Designing a nanobody against a FeoA-like domain

How does a binder grip a surface that is part exposed backbone, part hydrophobic side chain and part charge? Backbone groups need hydrogen-bond partners in place of water, hydrophobic groups need covering, and charges need either solvent or an opposite charge. Our target, a ferrous iron transporter FeoA-like domain-containing protein, poses all three problems where its strands meet its helices.

The target sequence is: MTLANASANSTYIISSVQPTEAGMKDFLFTLGCYPGEKVTVISRLSGNHIINVKNARYSLDDRLAAAIHITSESAKSALDSALKVG

The starting nanobody sequence is: QVQLQESGGGLVQPGGSLRLSCAASGFTSDDYVMSWVRQAPGEGREWVSYIVVSAGFKYYADSVKGRFTIARDNVKNTLYLLMDSLKSDDTAVYYCARDKGEFGAIPLEGDPDVWGQGTQVTVSS

The two are predicted to dock like this:
Amino acid sequence: MTLANASANSTYIISSVQPTEAGMKDFLFTLGCYPGEKVTVISRLSGNHIINVKNARYSLDDRLAAAIHITSESAKSALDSALKVG
Amino acid sequence: QVQLQESGGGLVQPGGSLRLSCAASGFTSDDYVMSWVRQAPGEGREWVSYIVVSAGFKYYADSVKGRFTIARDNVKNTLYLLMDSLKSDDTAVYYCARDKGEFGAIPLEGDPDVWGQGTQVTVSS
């Protein structure tokens, strides 16, 4: 699942970044898009994604959003609970 | 070669209206955030309104919400700020600005790479 498929008004955890160009990975890291980091989707309009990461807002196009792999915050919490003995 | 040129400022009475224009040249604004930023004497800069051009997403500062309207004409490559119900607190130099992204990400209220020269708006009785 990537940010390109994410729902608005939802918070996710970045699971990985899959850059498609030279320099893109380093650029994403300058925004704070690390594995484990929270990202909130504020709005989705016409192939653009308004997000918040590290207390800054960005407009991402579909290509960049597709490079950012995510898991839901709730699904991560549910999986963590299910894996515990007890 | 990349330029933004504002026009339409002036002196108006409180309650009056103005339309600011920002003509863009040397680029197509489709991949940018275009902003109106104002600065009153002795004060910091305030993002009044901006538009994420490709998405049509519009933002307004609380101080102008309901009174100002941002609009863009793709054919003329021109950004507008329609200002209604002007107050003395709206007196400032109004700048048109562009934030360019990298890899398809554009910061919002970021560090614009192109600024116009500004147009003075004075609201005085």

All structures and binding effects here are computed rather than measured, and they may be mistaken. Residues are numbered sequentially along each chain, not by an antibody scheme. Target residues are always identified as such, and all others belong to the binder.

In the starting model, the binder's CDR3 loop runs along a target strand, with Gly104, Ile106 and Leu108 making backbone hydrogen bonds to target Asp61, Ser59 and Arg57, respectively. Glu102, Phe103 and Ala105 gather around target Phe27, while CDR2 meets target Leu45, Asn48 and Ile50. Each step mutates the best design so far, called the template, and is compared with it.

Step 1. Predicted binding with p.Glu109Asp worsens. In the template, Glu109 of CDR3 forms a salt bridge with target Arg57, whereas the variant cannot be placed reliably on the target. Aspartate keeps the charge but is one methylene shorter, so reach may matter here. Glutamate stays.

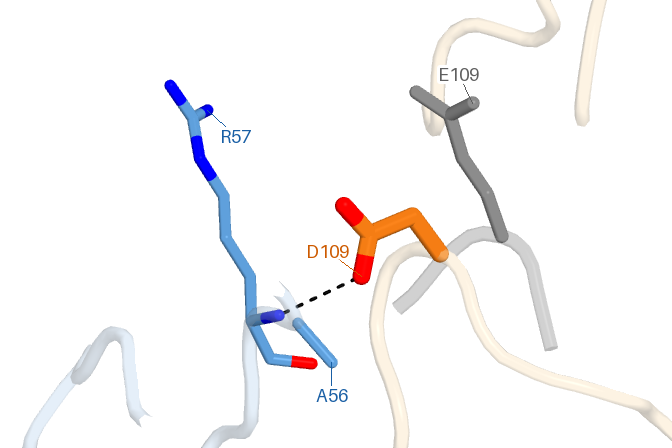
The p.Glu109Asp site near target Ala56 and Arg57, with the old side chain gray, the new one orange and target residues blue. Only one of the repeated predictions is pictured each time, with dashes for its possible hydrogen bonds; the description keeps to bonds found in a majority of the models.

Step 2. With p.Ala55Ser and p.Pro107Ala in place, the binder is predicted to outbind the template. Residue 55 in CDR2 still rests against target Asn48, and residue 107 in CDR3 against target Tyr58. A hydroxyl may suit the neighboring amide, or losing the proline ring may relax the loop, but neither mutation can be credited separately. Both enter the template.

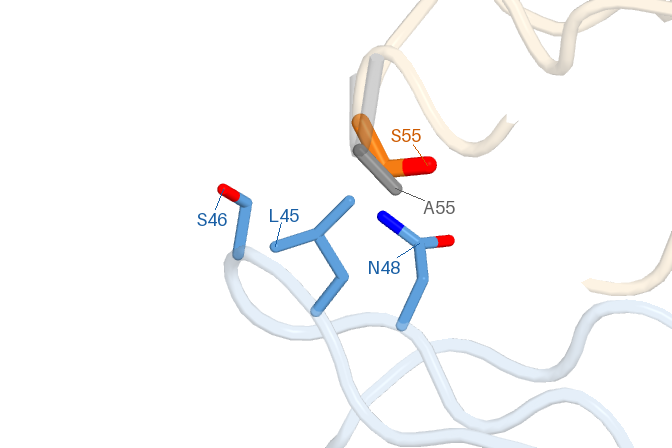
The p.Ala55Ser site with target Leu45, Ser46 and Asn48.

Step 3. The mutations under evaluation are p.Gly104Leu and p.Ala105Gln, and the result is modelled as a far looser binder than the template. Gly104 had bonded to the backbone of target Asp61, and Ala105 had touched target Phe27. No trustworthy complex emerges with the larger residues, perhaps because one or both crowd the loop away from the strand. The pair is dropped.

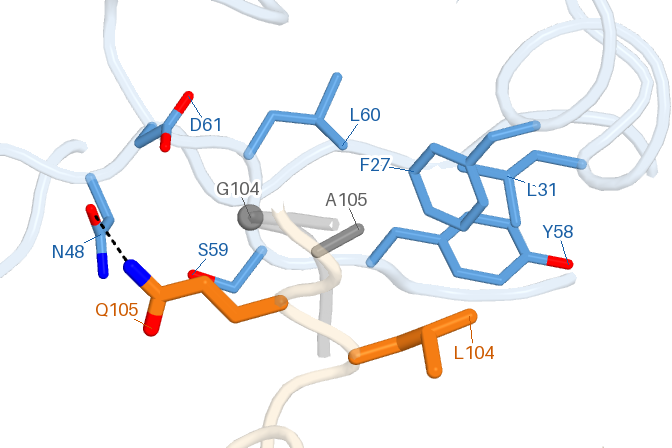
The p.Gly104Leu and p.Ala105Gln sites with target Phe27, Leu31, Leu60 and Asp61.

Step 4. In terms of predicted binding, p.Ala107Glu makes the binder superior to the template. Both side chains lie against target Tyr58, so no new partner explains the gain. Possibly glutamate lays its methylenes along the ring while keeping its charge in water. Glu107 is carried forward.

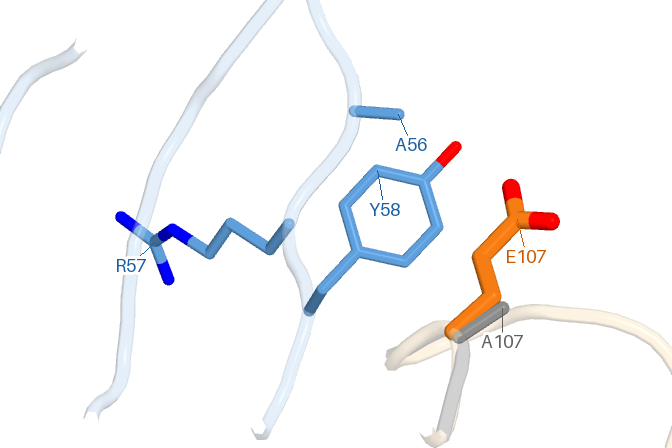
The p.Ala107Glu site with target Ala56, Arg57 and Tyr58.

Step 5. By the calculation, p.Glu107Val appears to compromise binding severely. Valine still meets target Tyr58, so touching the ring is evidently not enough. It branches at the beta carbon, and bulk so near the backbone may fit poorly here. The template keeps glutamate.

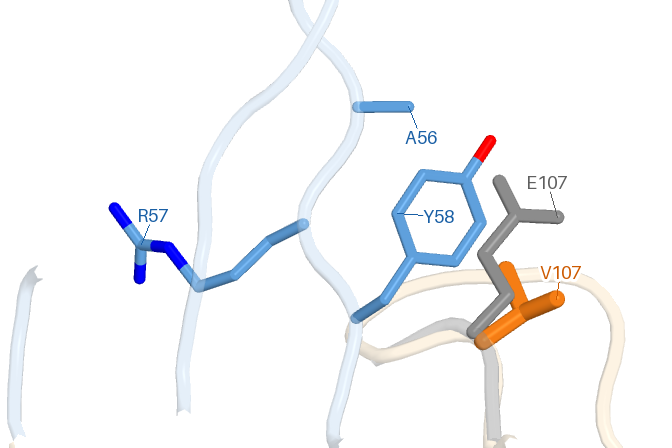
The p.Glu107Val site with target Ala56, Arg57 and Tyr58.

Step 6. Computed binding with p.Gly104Asn worsens sharply. The template's glycine pairs with the backbone of target Asp61, while the variant finds no dependable orientation. Because this mutation stands alone, it shows that position 104 is itself sensitive, plausibly because a side chain obstructs the close approach of the two backbones. Glycine is retained.

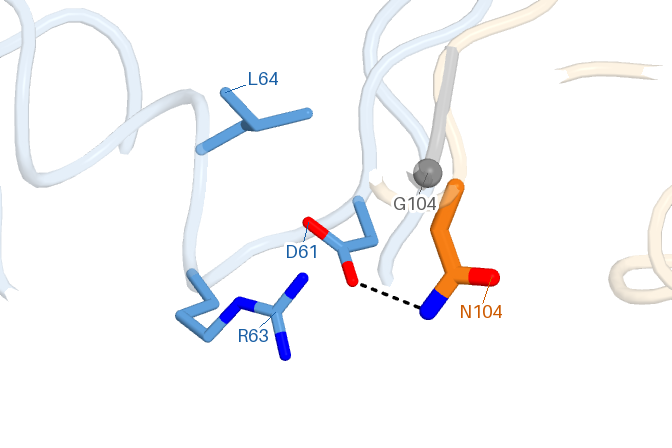
The p.Gly104Asn site with target Asp61, Arg63 and Leu64.

Step 7. With p.Glu102Val in place, the binder is expected to underperform the template. This CDR3 position contacts target Phe27 before and after, which leaves the loss unexplained. A more hydrophobic residue is not automatically a better partner for an aromatic ring. Glu102 remains.

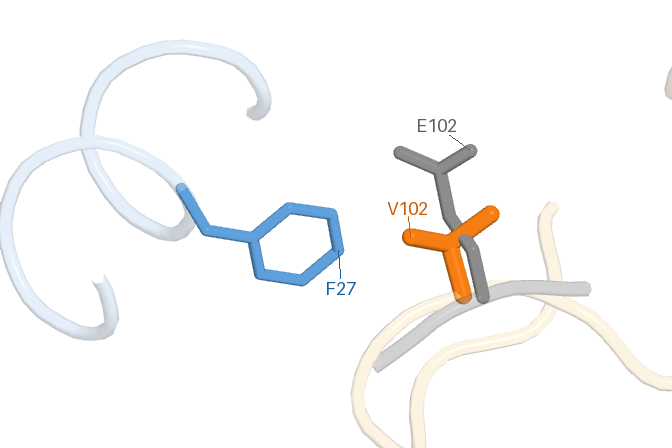
The p.Glu102Val site with target Phe27.

Step 8. Here p.Ser55Val and p.Glu107Val are evaluated, and the prediction is a much looser binder than the template. Ser55 had nestled against target Leu45 and Asn48, and Glu107 against target Tyr58, but the variant's contacts are uncertain. Val107 was already very costly alone, so we learn little about Val55. Neither is kept.

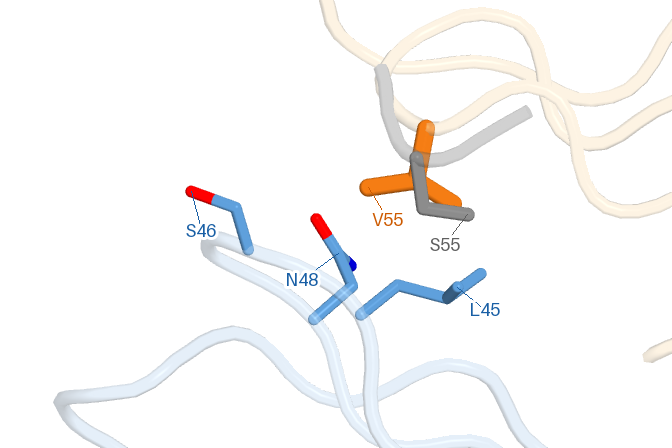
The p.Ser55Val site with target Leu45, Ser46 and Asn48.

Step 9. For modelled binding, p.Tyr59Phe and p.Leu108Ile make the binder far inferior to the template. Tyr59 in CDR2 only grazed target Arg57. Leu108 in CDR3 did much more, fitting against target Ile50, Arg57 and Tyr58 and bonding to that arginine's backbone. The variant has no convincing placement. Position 108 is the likelier cause, though this pair cannot establish it, and the template stands.

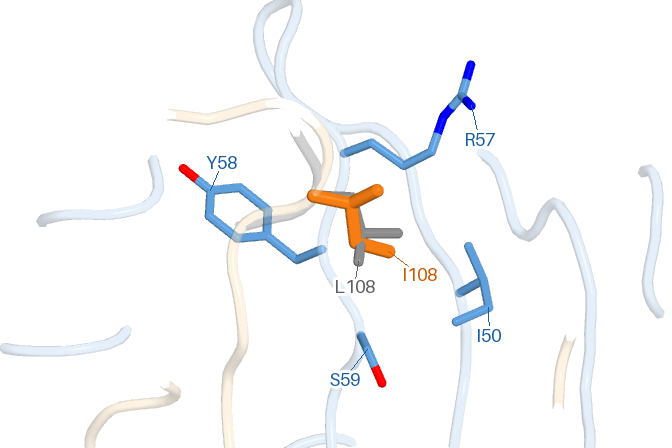
The p.Leu108Ile site with target Ile50, Arg57, Tyr58 and Ser59.

Step 10. According to the prediction, p.Val52Ile with p.Glu107Thr appears to compromise binding. Residue 52 in CDR2 remains in marginal contact with target Asn48, Ile50 and Ser59, and residue 107 stays on target Tyr58. Ser55 even gains a hydrogen bond to target Asn48. Threonine is beta-branched like valine, which fits our reading of position 107, although Ile52 may contribute. Both are discarded.

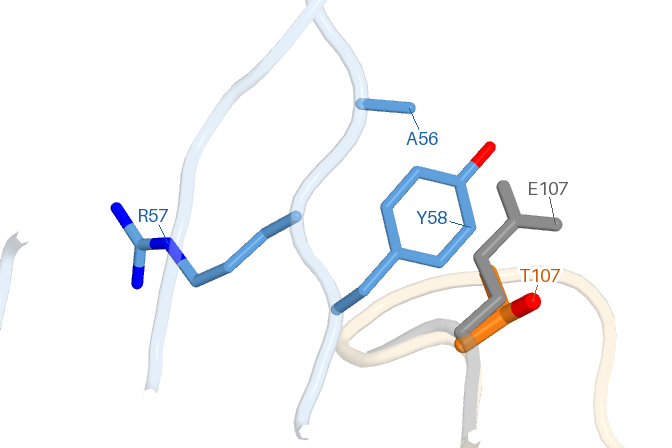
The p.Glu107Thr site with target Ala56, Arg57 and Tyr58.

Step 11. Predicted binding with p.Leu108Ile alone worsens greatly. Where leucine sat against target Ile50, Arg57 and Tyr58, isoleucine yields no reliable complex, so this mutation is sufficient to account for step 9. The two residues are isomers of similar hydrophobicity, which suggests that the site discriminates by shape. Leucine stays.

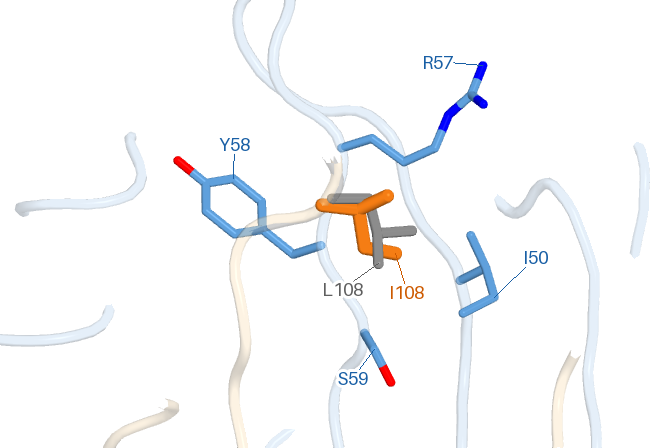
The p.Leu108Ile site among target Ile50, Arg57, Tyr58 and Ser59.

Step 12. With p.Tyr50Phe and p.Phe103Tyr in place, the binder is predicted to underperform the template. Residue 50 in CDR2 loses its faint contact with target Arg57. Residue 103 keeps its contacts with target Met24 and Phe27 and its backbone hydrogen bond to target Arg63. It leaves target Gly23, reaches target Leu64 and hydrogen-bonds to target Glu21. New bonds need not repay the cost of displacing water, but either mutation could be responsible. Neither is adopted.

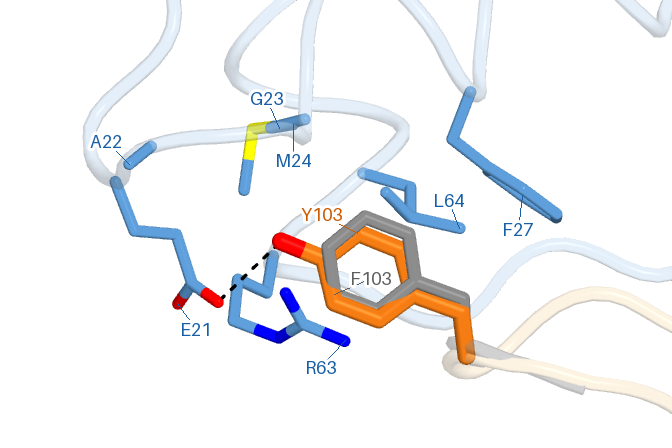
The p.Phe103Tyr site with target Glu21, Met24, Phe27, Arg63 and Leu64.

Step 13. The pair under evaluation is p.Asp99Asn and p.Phe103Arg, and the result is computed to be a tighter binder than the template. Residue 99 in CDR3 has no lasting target contact in either form. Arg103 gives up packing against target Met24, but still leans on target Phe27, keeps the backbone bond to target Arg63 and now hydrogen-bonds to the backbone of target Gly23. Ile106 also settles against target Ser59. Arginine's hydrocarbon stem and polar tip may suit this mixed surface, though removing the charge at 99 could matter too. Both join the template.

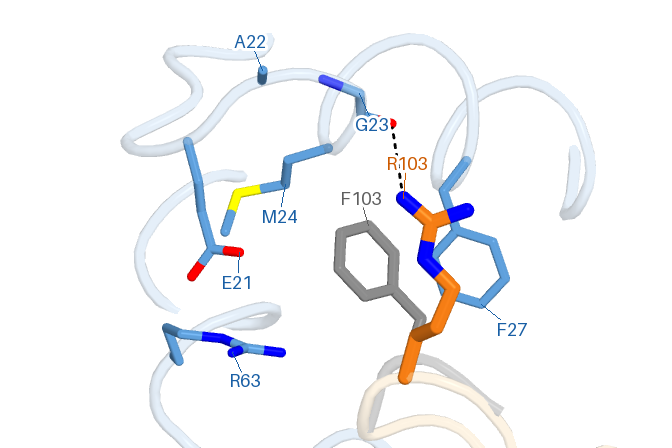
The p.Phe103Arg site with target Gly23, Met24, Phe27 and Arg63.

Step 14. In expected binding, p.Lys58Ile and p.Glu107Ala leave the binder on par with the template. Residue 58 in CDR2 makes no consistent contact before or after, and alanine takes glutamate's place against target Tyr58. Since step 4 favored glutamate, either Ile58 compensates or that advantage depends on the surrounding sequence. The template is unchanged.

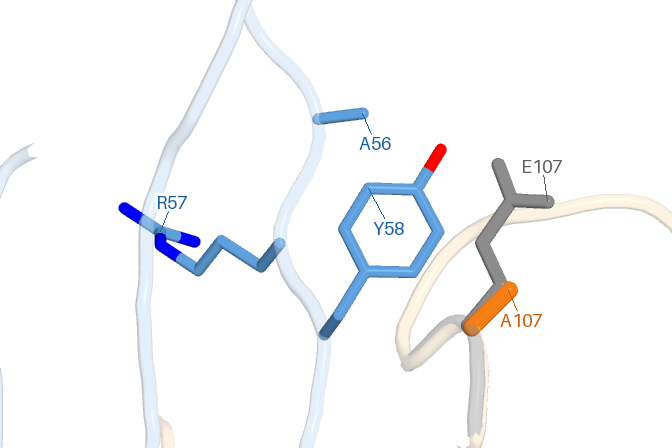
The p.Glu107Ala site with target Ala56, Arg57 and Tyr58.

Step 15. By the calculation, p.Gly104Tyr with p.Ala105Ile appears to compromise binding heavily. Tyr104 keeps the backbone bond to target Asp61, hydrogen-bonds to target Glu21 and spreads over target Met24, Arg63 and Leu64. Ile105 extends beyond target Phe27 to target Leu31, Tyr58, Leu60 and Leu64, and Arg103 gains a salt bridge with target Glu21. However, the hydrogen bonds from Tyr50 to target Arg57 and from the Arg103 backbone to target Arg63 disappear, as does the packing of Ile106 against target Ser59. The added bulk seems to buy local contacts by disturbing the wider fit. The pair is dropped.

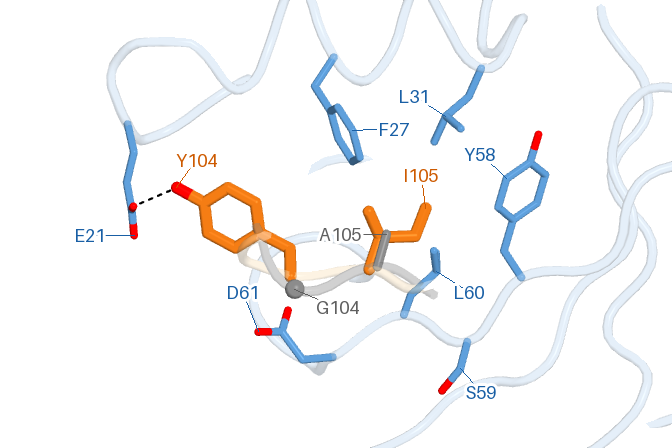
The p.Gly104Tyr and p.Ala105Ile sites with target Glu21, Phe27, Leu31, Tyr58 and Asp61.

Step 16. Modelled binding with p.Ser55Met and p.Ala105Ser worsens drastically. The template has Ser55 against target Leu45 and Asn48 and Ala105 against target Phe27, but the variant's position is unresolved. Methionine may be too long, or serine too polar beside the ring, and we cannot separate the two effects. Neither is carried forward.

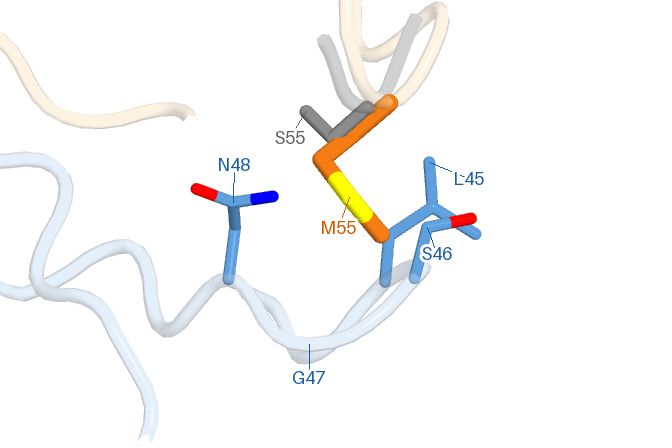
The p.Ser55Met site with target Leu45, Ser46, Gly47 and Asn48, with the variant laid onto the template's pose.

Step 17. With p.Gly104Ile in place, the binder is predicted to fall far short of the template. No credible complex remains in which to look for the backbone bond to target Asp61. As with leucine, asparagine and tyrosine, the likely difficulty is fitting a substantial side chain where glycine has only a hydrogen. Gly104 stays.

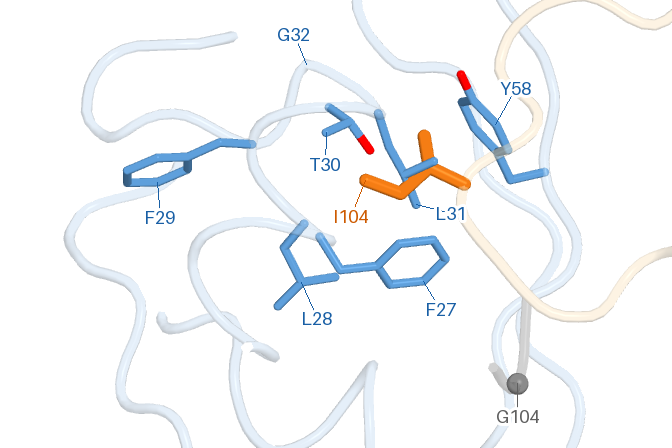
The p.Gly104Ile site with target Phe27, Leu31 and Tyr58, with the variant superimposed on the template's pose.

The best design overall comes from step 13. Relative to the start it carries p.Ala55Ser, p.Asp99Asn, p.Phe103Arg and p.Pro107Glu. It is predicted to bind far better than the starting nanobody, and its interface is modelled with confidence.

Its sequence is: QVQLQESGGGLVQPGGSLRLSCAASGFTSDDYVMSWVRQAPGEGREWVSYIVVSSGFKYYADSVKGRFTIARDNVKNTLYLLMDSLKSDDTAVYYCARNKGERGAIELEGDPDVWGQGTQVTVSS

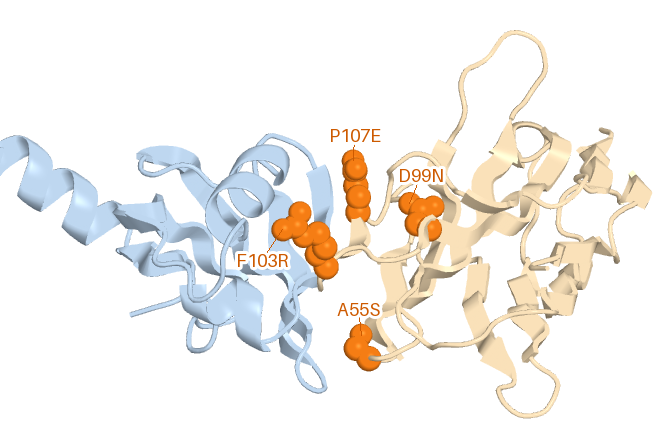
The whole final complex, with the target pale blue, the binder pale orange and the side chains that differ from the start as orange spheres.

What does this target want? The predictions favor a CDR3 that pairs its backbone with target Asp61, Ser59 and Arg57 through Gly104, Ile106 and Leu108. Along that stretch they favor glycine at 104, leucine at 108 and a glutamate at 109 that reaches target Arg57. At 107, against target Tyr58, glutamate does best, and alanine can be tolerated.

Around target Phe27, the favored arrangement is Glu102, a small Ala105 and an Arg103 that both packs and donates a hydrogen bond. CDR2 supports it with Ser54 and Ser55 at target Asn48, Phe57 against target Ile42, Ser43 and Ile50, and Tyr50 and Tyr59 at target Arg57. The preferences at 55, 99, 103 and 105 are less certain, because those positions changed only alongside others.

The predictions argue against bulk at 104, beta-branching at 107 or 108, valine at 102 and a shorter acid at 109. Above all, they favor side chains that leave the fit along the target strand undisturbed, even over those that touch more of the target.